The binder covered a largely hydrophobic patch on its target, where several strands met a helix, and it paired with the exposed edge of one of those strands. The target was an F420-non-reducing hydrogenase iron-sulfur subunit D domain-containing protein from Archaeoglobales. All structures and binding effects described here came from computation, and none was measured.

Target sequence: MSHKILIFAADMAYRALDQAGLLHAHYPANTVIFRIPCASMLRPDLIVYALKNGFDAVFVASSGPDCPFLGEECVSITAKRIEKAYELLEKEGIEKERLVSSGVCSTCVEAIISNLERIEKFLEGK

Starting minibinder, 91 residues: GLSKADKKRIKRIAKVIVKIHLLFLEDAKKQGLSIELTLKNLSPEFIKAYKNEIKKELKKVKSKFRKRQLKRMLKAVKKEEHGGEITTKVN

Here is the predicted structure of the unmutated complex.
């Protein structure tokens, strides 16, 4: 099975992804994890580009207000960019369920697993 | 086994990841930031395609910055072929 889910993981969220991998041996082989410094750097058009060019879903695992780059501003900037990404998806006729964005703490393994399970359930149902 | 459609999809995905990588590194340079980007959970088929896409892009790009970053990305993928984790830095 080729990779079909792209995960953008902010530095703070990457720790939780690592713990999820250790607890499960690894994520499903169908994911690519892209560690980035902060989700606020993620341009909305790149999310759409990924979904149009081979990825079935994108999961943005962002930092909370404790982000070392922008603190609370990281949360608000990321939220605005994700809102714009959903607007672009609607215009392109792309299902909103193919983009999931969640603020996760460095120990929030359950939140990561829950979001990945939700994505997989949607993709299985088409 | 890998069908022709699967191989085509993997190439598209690899191309996307190379592009996103370069754009993040360019944005970091513009802002004067030192950043580290990591790819993880990569299949052998993806790693092969990703390496090939980097090489193809190296032949095309004229930007000295992009050329240097692509060379770093290629070195990183060769180093970590068994681990499924590829790390690239910029500063």
């Amino acid at each position: 099975m080729s990779h079909k889910i792209l995960i953008f993981a902010a530095d703070m969220a990457y720790r939780a992804l690592d713990q999820a991998g250790l607890l499960h041996a690894h994520y499903p082989a169908n994911t690519v994890i892209f560690r980035i410094p902060c989700a606020s750097m993620l341009r909305p058009d790149l999310i759409v580009y990924a979904l149009k060019n081979g990825f079935d879903a994108v999961f943005v695992a962002s930092s909370g207000p404790d982000c070392p780059f922008l603190g609370e501003e990281c949360v608000s900037i990321t939220a605005k960019r994700i809102e714009k990404a959903y607007e672009l998806l609607e215009k392109e006729g792309i299902e909103k369920e193919r983009l999931v964005s969640s603020g996760v703490c460095s120990t929030c393994v359950e939140a990561i697993i829950s979001n990945l399970e939700r994505i997989e359930k949607f993709l299985e149902g088409k | 086994g890998l069908s022709k459609a699967d191989k085509k999809r993997i190439k598209r995905i690899a191309k996307v990841i190379v592009k996103i990588h370069l754009l993040f590194l360019e944005d970091a340079k513009k802002q004067g930031l030192s950043i580290e980007l990591t790819l993880k959970n990569l299949s052998p088929e993806f790693i092969k395609a990703y390496k090939n896409e980097i090489k193809k892009e190296l032949k095309k790009v004229k930007s000295k910055f992009r050329k240097r970053q692509l060379k770093r990305m290629l070195k990183a993928v060769k180093k970590e072929e068994h681990g499924g984790e590829i790390t690239t830095k910029v500063n």

The binder's first helix lay across target Phe8, Phe34, Leu46 and Phe55, while its first strand ran alongside target Ile33 to Arg35. Each design was built from and compared with the template, meaning the best design up to that point.

## Design 1: L37G

Binder Leu37, in the first strand, rested against target Phe34 and Ile36. With L37G, the modelled interface was likely worse than the template's. Glycine only grazed target Phe34 and Arg35. Removing the side chain probably cost hydrophobic packing and loosened the strand.

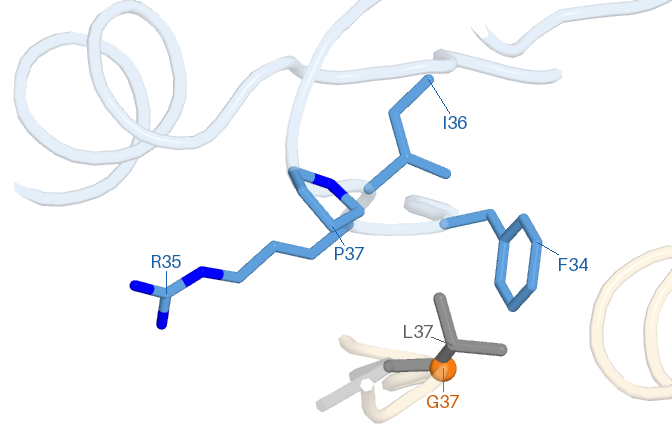
L37G beside target Phe34, Arg35 and Ile36, with the old side chain in gray, the new residue in orange and the target's residues in blue. Only one of the repeated predictions is pictured each time, with dashes for its possible hydrogen bonds; some don't hold up in repeat predictions, and the text doesn't count them.

## Design 2: I13F and H21W

In the binder's first helix, Ile13 touched target Gly54 and Phe55, and His21 touched target Phe34. Predicted affinity was reduced after I13F and H21W. Phe13 met target Lys4, Val32 and Phe55, while Trp21 stayed on target Phe34. Binder Arg9 lost its hydrogen bond to the backbone of target Gly54. Added bulk may have shifted the helix, though this pair alone could not show which change was responsible.

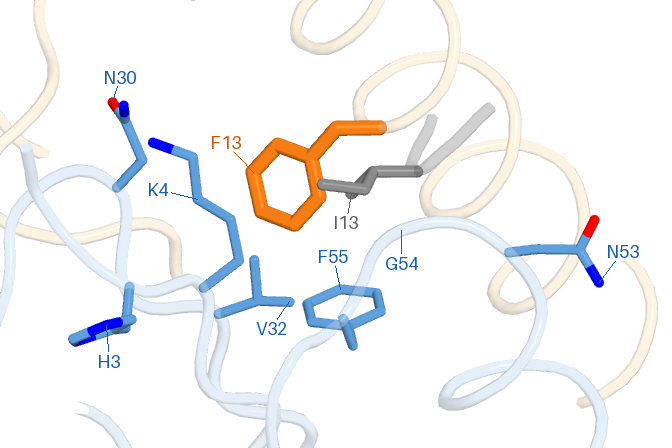
I13F among target Lys4, Val32, Gly54 and Phe55.

## Design 3: I35W and N41D

In the loops flanking the binder's first strand, Ile35 touched target Pro37, while Asn41 hydrogen-bonded to target Pro28 and Thr31 and lay against Ile33. With I35W and N41D applied, computed binding went down. Trp35 kept target Pro37 and added Met41, but Asp41 made only glancing contacts. Aspartate cannot replace the amide as a hydrogen-bond donor, a plausible cause, although the changes were not separated.

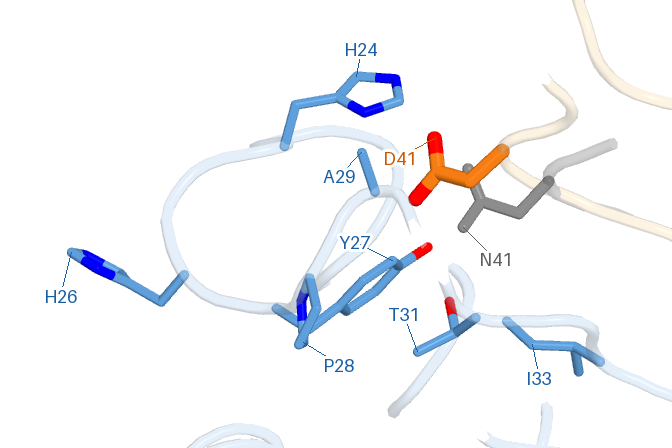
N41D near target Tyr27, Pro28, Thr31 and Ile33.

## Design 4: V16D and I20W

On the binder's first helix, Val16 sat against target Tyr49, Ala50 and Asn53, and Ile20 against target Phe8, Phe34 and Leu46. The prediction flagged V16D with I20W as a large affinity loss. The binder could no longer be placed reliably on the target. A buried charge, an oversized ring or both may have disrupted the hydrophobic center of the interface.

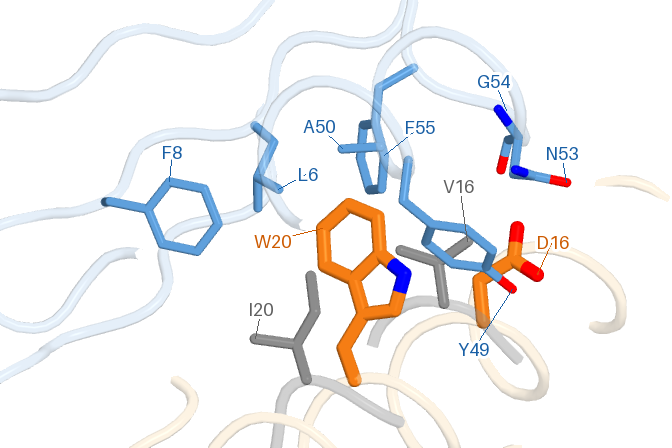
V16D and I20W with target Phe8, Tyr49, Ala50 and Phe55.

## Design 5: L37M

L37M replaced the binder leucine lying on target Phe34 and Ile36. Put simply, the binder was expected to stick about as tightly as before, and the template stayed. Met37 retained only target Phe34, so a flexible hydrophobic chain of similar size seemed adequate in this background.

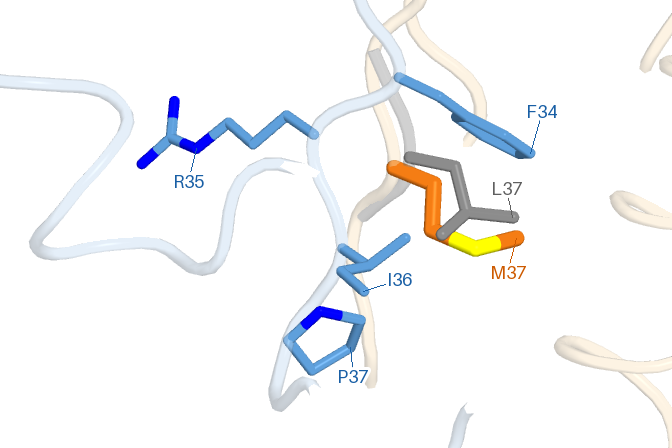
L37M beside target Phe34, Arg35, Ile36 and Pro37.

## Design 6: T38W and L39Y

In the binder's strand, Thr38 touched target Arg35 and shared a backbone hydrogen bond with it, while Leu39 touched target Phe34. T38W and L39Y gave a poorer predicted interface than the template's. Trp38 reached target Tyr14, Leu23 and Arg35 but lacked the backbone bond, and Tyr39 remained on target Phe34. The extra surface apparently did not compensate for disturbed strand pairing.

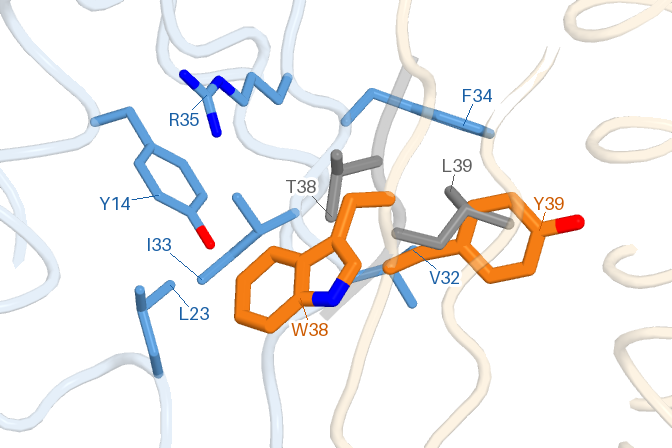
T38W and L39Y with target Tyr14, Leu23, Phe34 and Arg35.

## Design 7: H21W

Binder His21 leaned from the first helix onto target Phe34. After H21W alone, predicted affinity improved, and this design became the template. Trp21 kept that partner, binder Phe24 gained target Phe8 and Phe34, and binder Ile17 gained target Val32, though some contacts elsewhere dropped away. The larger ring probably seated the helix better on the aromatic patch. This also pointed to I13F as the liability in design 2.

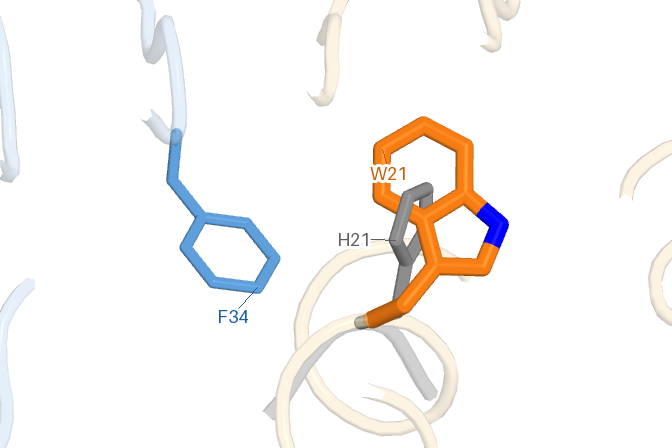
H21W next to target Phe34.

## Design 8: L37Q and E85R

In the new template, binder Leu37 touched target Phe34, while Glu85, in the binder's second strand, had no stable partner on the target. With L37Q and E85R, modelled binding fell sharply. Gln37 still met target Phe34, Arg85 only brushed target Leu22, and binder Ile20 lost target Phe8. A polar amide on the hydrophobic patch was the likelier cause, though it was not isolated.

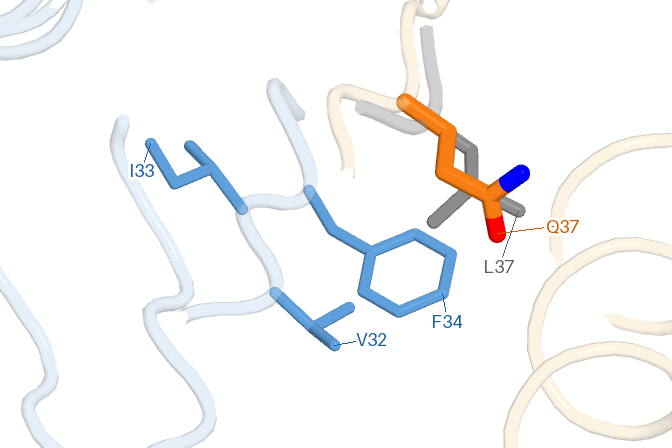
L37Q beside target Val32, Ile33 and Phe34.

## Design 9: K40A

Lys40, at the end of the binder's first strand, lay on target Ile33 and made a backbone hydrogen bond with target Thr31. K40A was flagged as a predicted loss of affinity. Ala40 touched target Tyr14 and Ile33, and its backbone bond moved to Ile33. The long, charged side chain may have helped hold the strand in position.

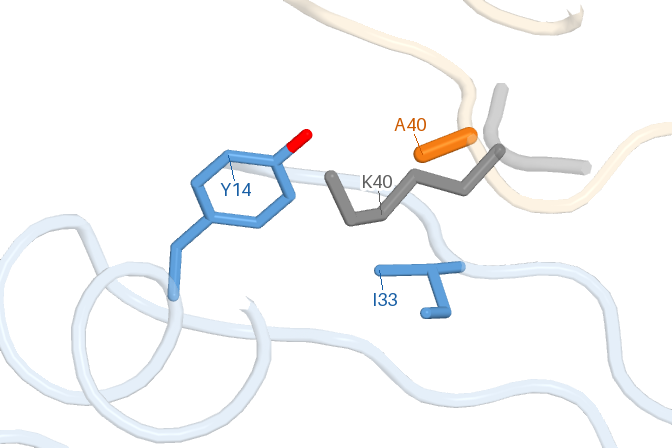
K40A with target Tyr14 and Ile33, the old binder laid onto the new pose.

## Design 10: I17E and E36D

Binder Ile17, in the first helix, contacted target Val32 and Phe55. Binder Glu36, in the strand, held target Arg35 through packing, a backbone hydrogen bond and a salt bridge. With I17E and E36D, the binder was predicted to stick far less tightly. No dependable bound arrangement emerged. Burying a carboxylate among hydrophobic residues was probably costly, and the shorter aspartate may have contributed.

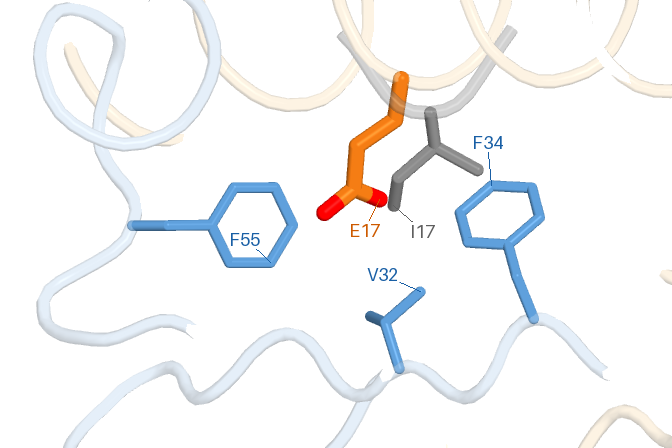
I17E near target Val32, Phe34 and Phe55, the variant laid onto the earlier design's pose.

## Design 11: E36N and E85Q

E36N and E85Q neutralized two binder acids, Glu36, which paired with target Arg35, and Glu85, which had no lasting target contact. The computed interface ranked below the template's. Asn36 preserved the backbone bond and packing but lost the salt bridge, while Gln85 remained unengaged. The missing charge pair was the simplest explanation.

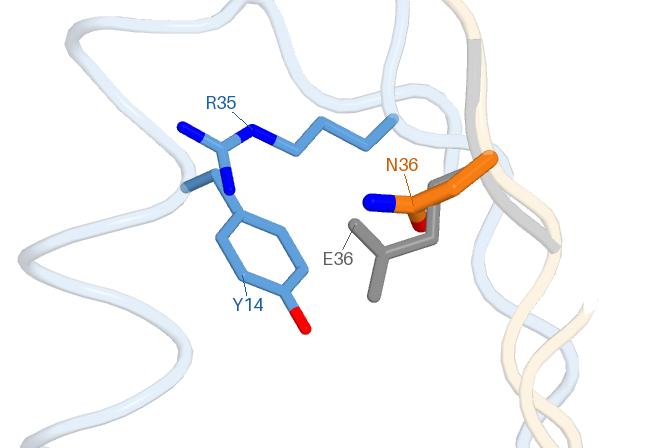
E36N with target Tyr14 and Arg35.

## Design 12: L37Y

Binder Leu37 rested on target Phe34. Predicted affinity was greatly reduced after L37Y. Tyr37 reached target Pro37 as well as Phe34, but binder Lys40 lost its backbone bond to target Thr31. Accommodating the bulky ring may have pulled the strand out of alignment.

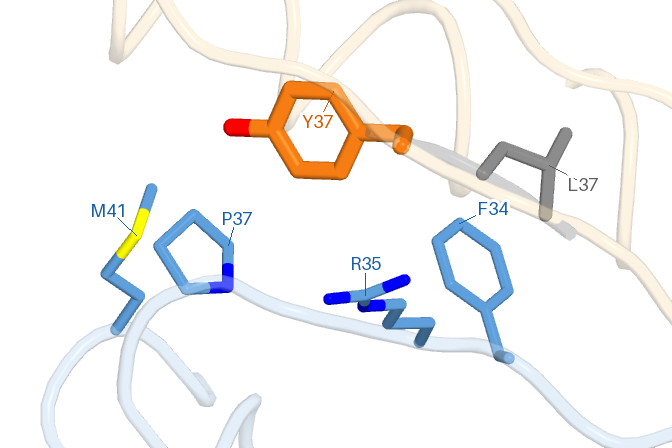
L37Y among target Phe34, Pro37 and Met41, the old binder laid onto the new pose.

## Design 13: L23Q

Binder Leu23, in the first helix, only skimmed target Arg43 and Leu46. With L23Q applied, computed binding stayed about flat, and the change was not kept. Gln23 settled against both residues, while binder Phe24 lost target Leu46. The position seemed peripheral enough to accept a polar group.

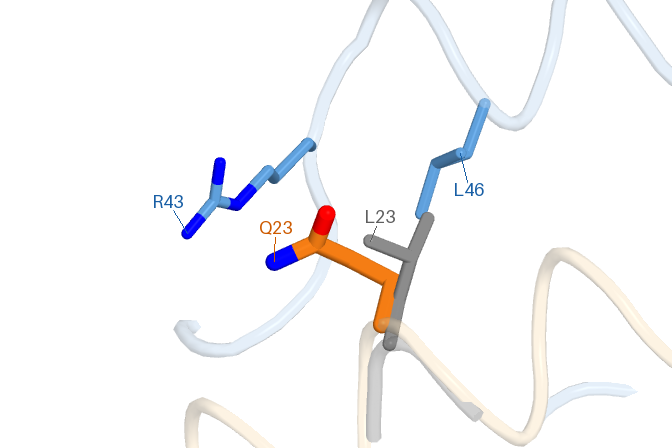
L23Q beside target Arg43 and Leu46.

## Design 14: K40I

Binder Lys40 touched target Ile33 and paired with the backbone of target Thr31. The prediction for K40I pointed to an affinity loss. Ile40 kept both interactions and added packing with target Tyr27 and a backbone bond to target Asn30, but binder Ile20 and Phe24 lost target Leu46. Since alanine had also fallen short, lysine's charge may have mattered, although its contacts in this template did not show how.

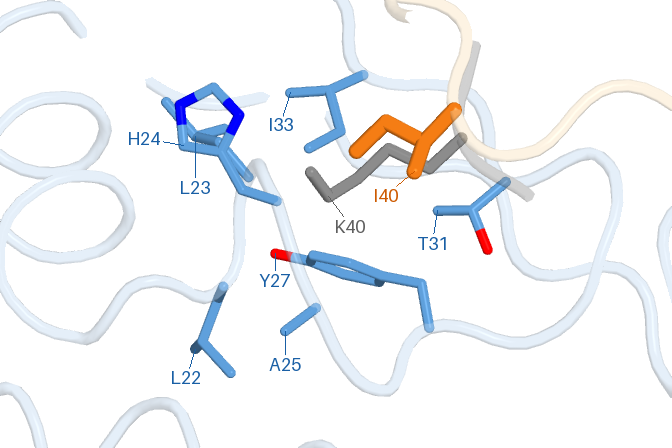
K40I near target Tyr27, Thr31 and Ile33.

## Design 15: L37Q and T38E

Binder Leu37 lay on target Phe34, and binder Thr38 shared a backbone bond with target Ile33. L37Q with T38E was expected to make the binder hold much less tightly. Gln37 stayed on target Phe34. Glu38 gained a hydrogen bond to target Tyr14 and a salt bridge with target Arg35, but lost the backbone bond. Weaker strand pairing could have contributed, and the parallel with design 8 cast suspicion on glutamine.

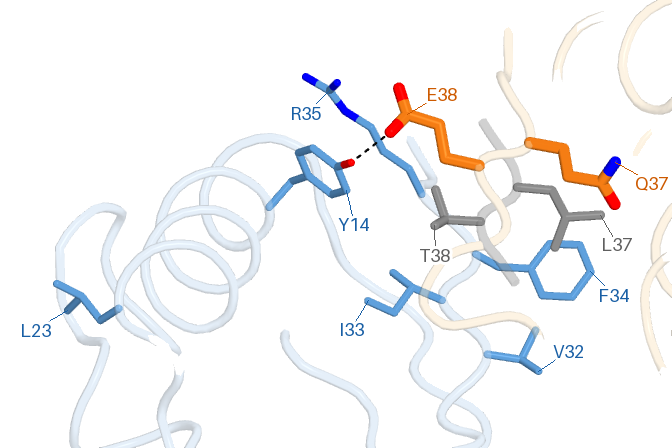
L37Q and T38E with target Tyr14, Ile33, Phe34 and Arg35.

## Design 16: R12Q and E85R

Binder Arg12, in the first helix, lightly contacted target Asn53 and Gly54, and binder Glu85 had no consistent partner. With R12Q and E85R, the modelled interface was roughly equal to that of the template, which was retained. Gln12 grazed target Asn53, and Arg85 formed a salt bridge with target Asp18, perhaps too exposed to add much. Tolerance of E85R here further implicated L37Q in design 8.

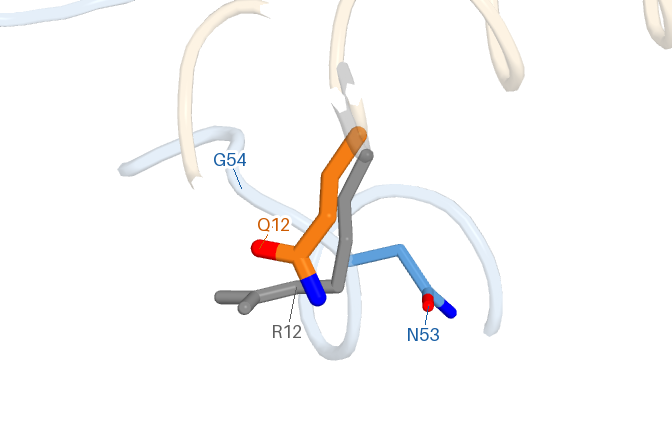
R12Q beside target Asn53 and Gly54.

## Design 17: D6E and L25A

In the binder's first helix, Asp6 just reached target Met1, and Leu25 made no sustained target contact. Predicted affinity improved after D6E and L25A, and both joined H21W in the template. Neither new residue engaged the target steadily, and binder Ile20 lost target Leu46, so the contacts did not explain the gain. Glutamate and alanine both suit helices, which made an indirect effect possible, but neither change could be credited alone.

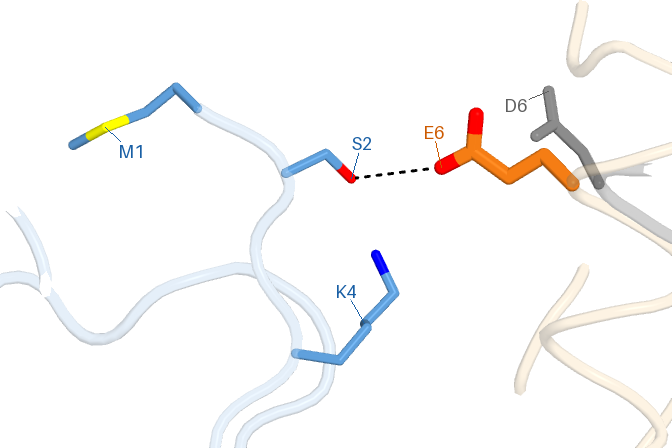
D6E near target Met1, Ser2 and Lys4.

## Design 18: L37M

Binder Leu37 still rested on target Phe34. When L37M was applied to this template, computed binding dropped steeply. Met37 touched target Val32 and Phe34, and binder Arg9 lost its packing against target Gly54. These small shifts did not account for the size of the loss. The same change had been about neutral in design 5, so its effect appeared to depend on the rest of the binder.

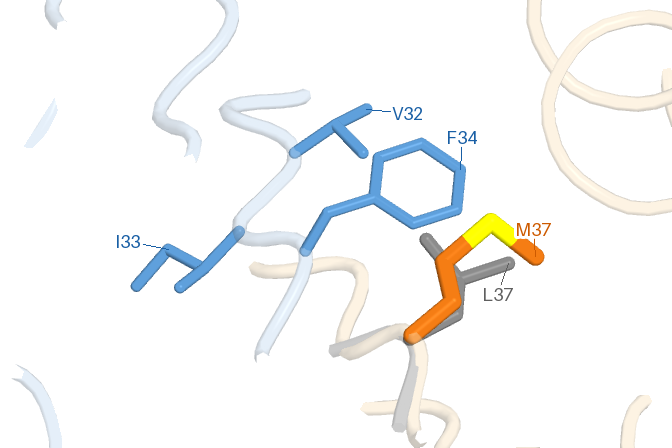
L37M beside target Val32, Ile33 and Phe34.

## The resulting binder

Design 17, carrying D6E, H21W and L25A, was the best overall. Its predicted binding was far better than that of the starting design, and its interface was modelled with confidence.

Final sequence: GLSKAEKKRIKRIAKVIVKIWLLFAEDAKKQGLSIELTLKNLSPEFIKAYKNEIKKELKKVKSKFRKRQLKRMLKAVKKEEHGGEITTKVN

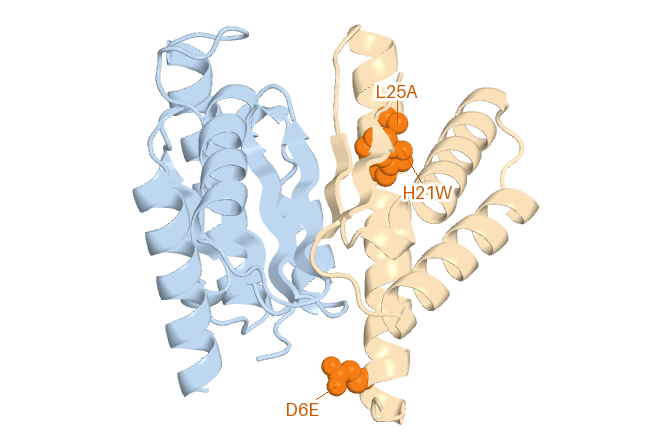
The whole final complex, with the target in pale blue, the binder in pale orange and the side chains changed by D6E, H21W and L25A as orange spheres.

## What the target favored

The predictions favored a helix with a continuous hydrophobic face. Aliphatic binder residues Ile13, Val16, Ile17 and Ile20 covered the surface around target Phe8, Val32 and Phe55, while aromatic Trp21 and Phe24 met target Phe34. At the rim, binder Arg9 paired with target Asp56. Binder positions 12, 23 and 85 tolerated some change, and Glu6 with Ala25 was favored as a pair.

They also favored a strand that kept its backbone hydrogen bonds to the target's edge. That meant binder Glu36 facing target Arg35, Leu37 on target Phe34, a compact Thr38, a hydrophobic Leu39, a positive Lys40 and the amide of Asn41.

The evidence from single changes argued against glycine or tyrosine at binder position 37, methionine there in the final background, and alanine or isoleucine at position 40. Paired changes argued less directly against acids at binder positions 16, 17 and 41, large rings at 13 and 20, and glutamine at 37. Designs that traded the backbone bond at binder position 38 for new side-chain contacts were also predicted to bind less well.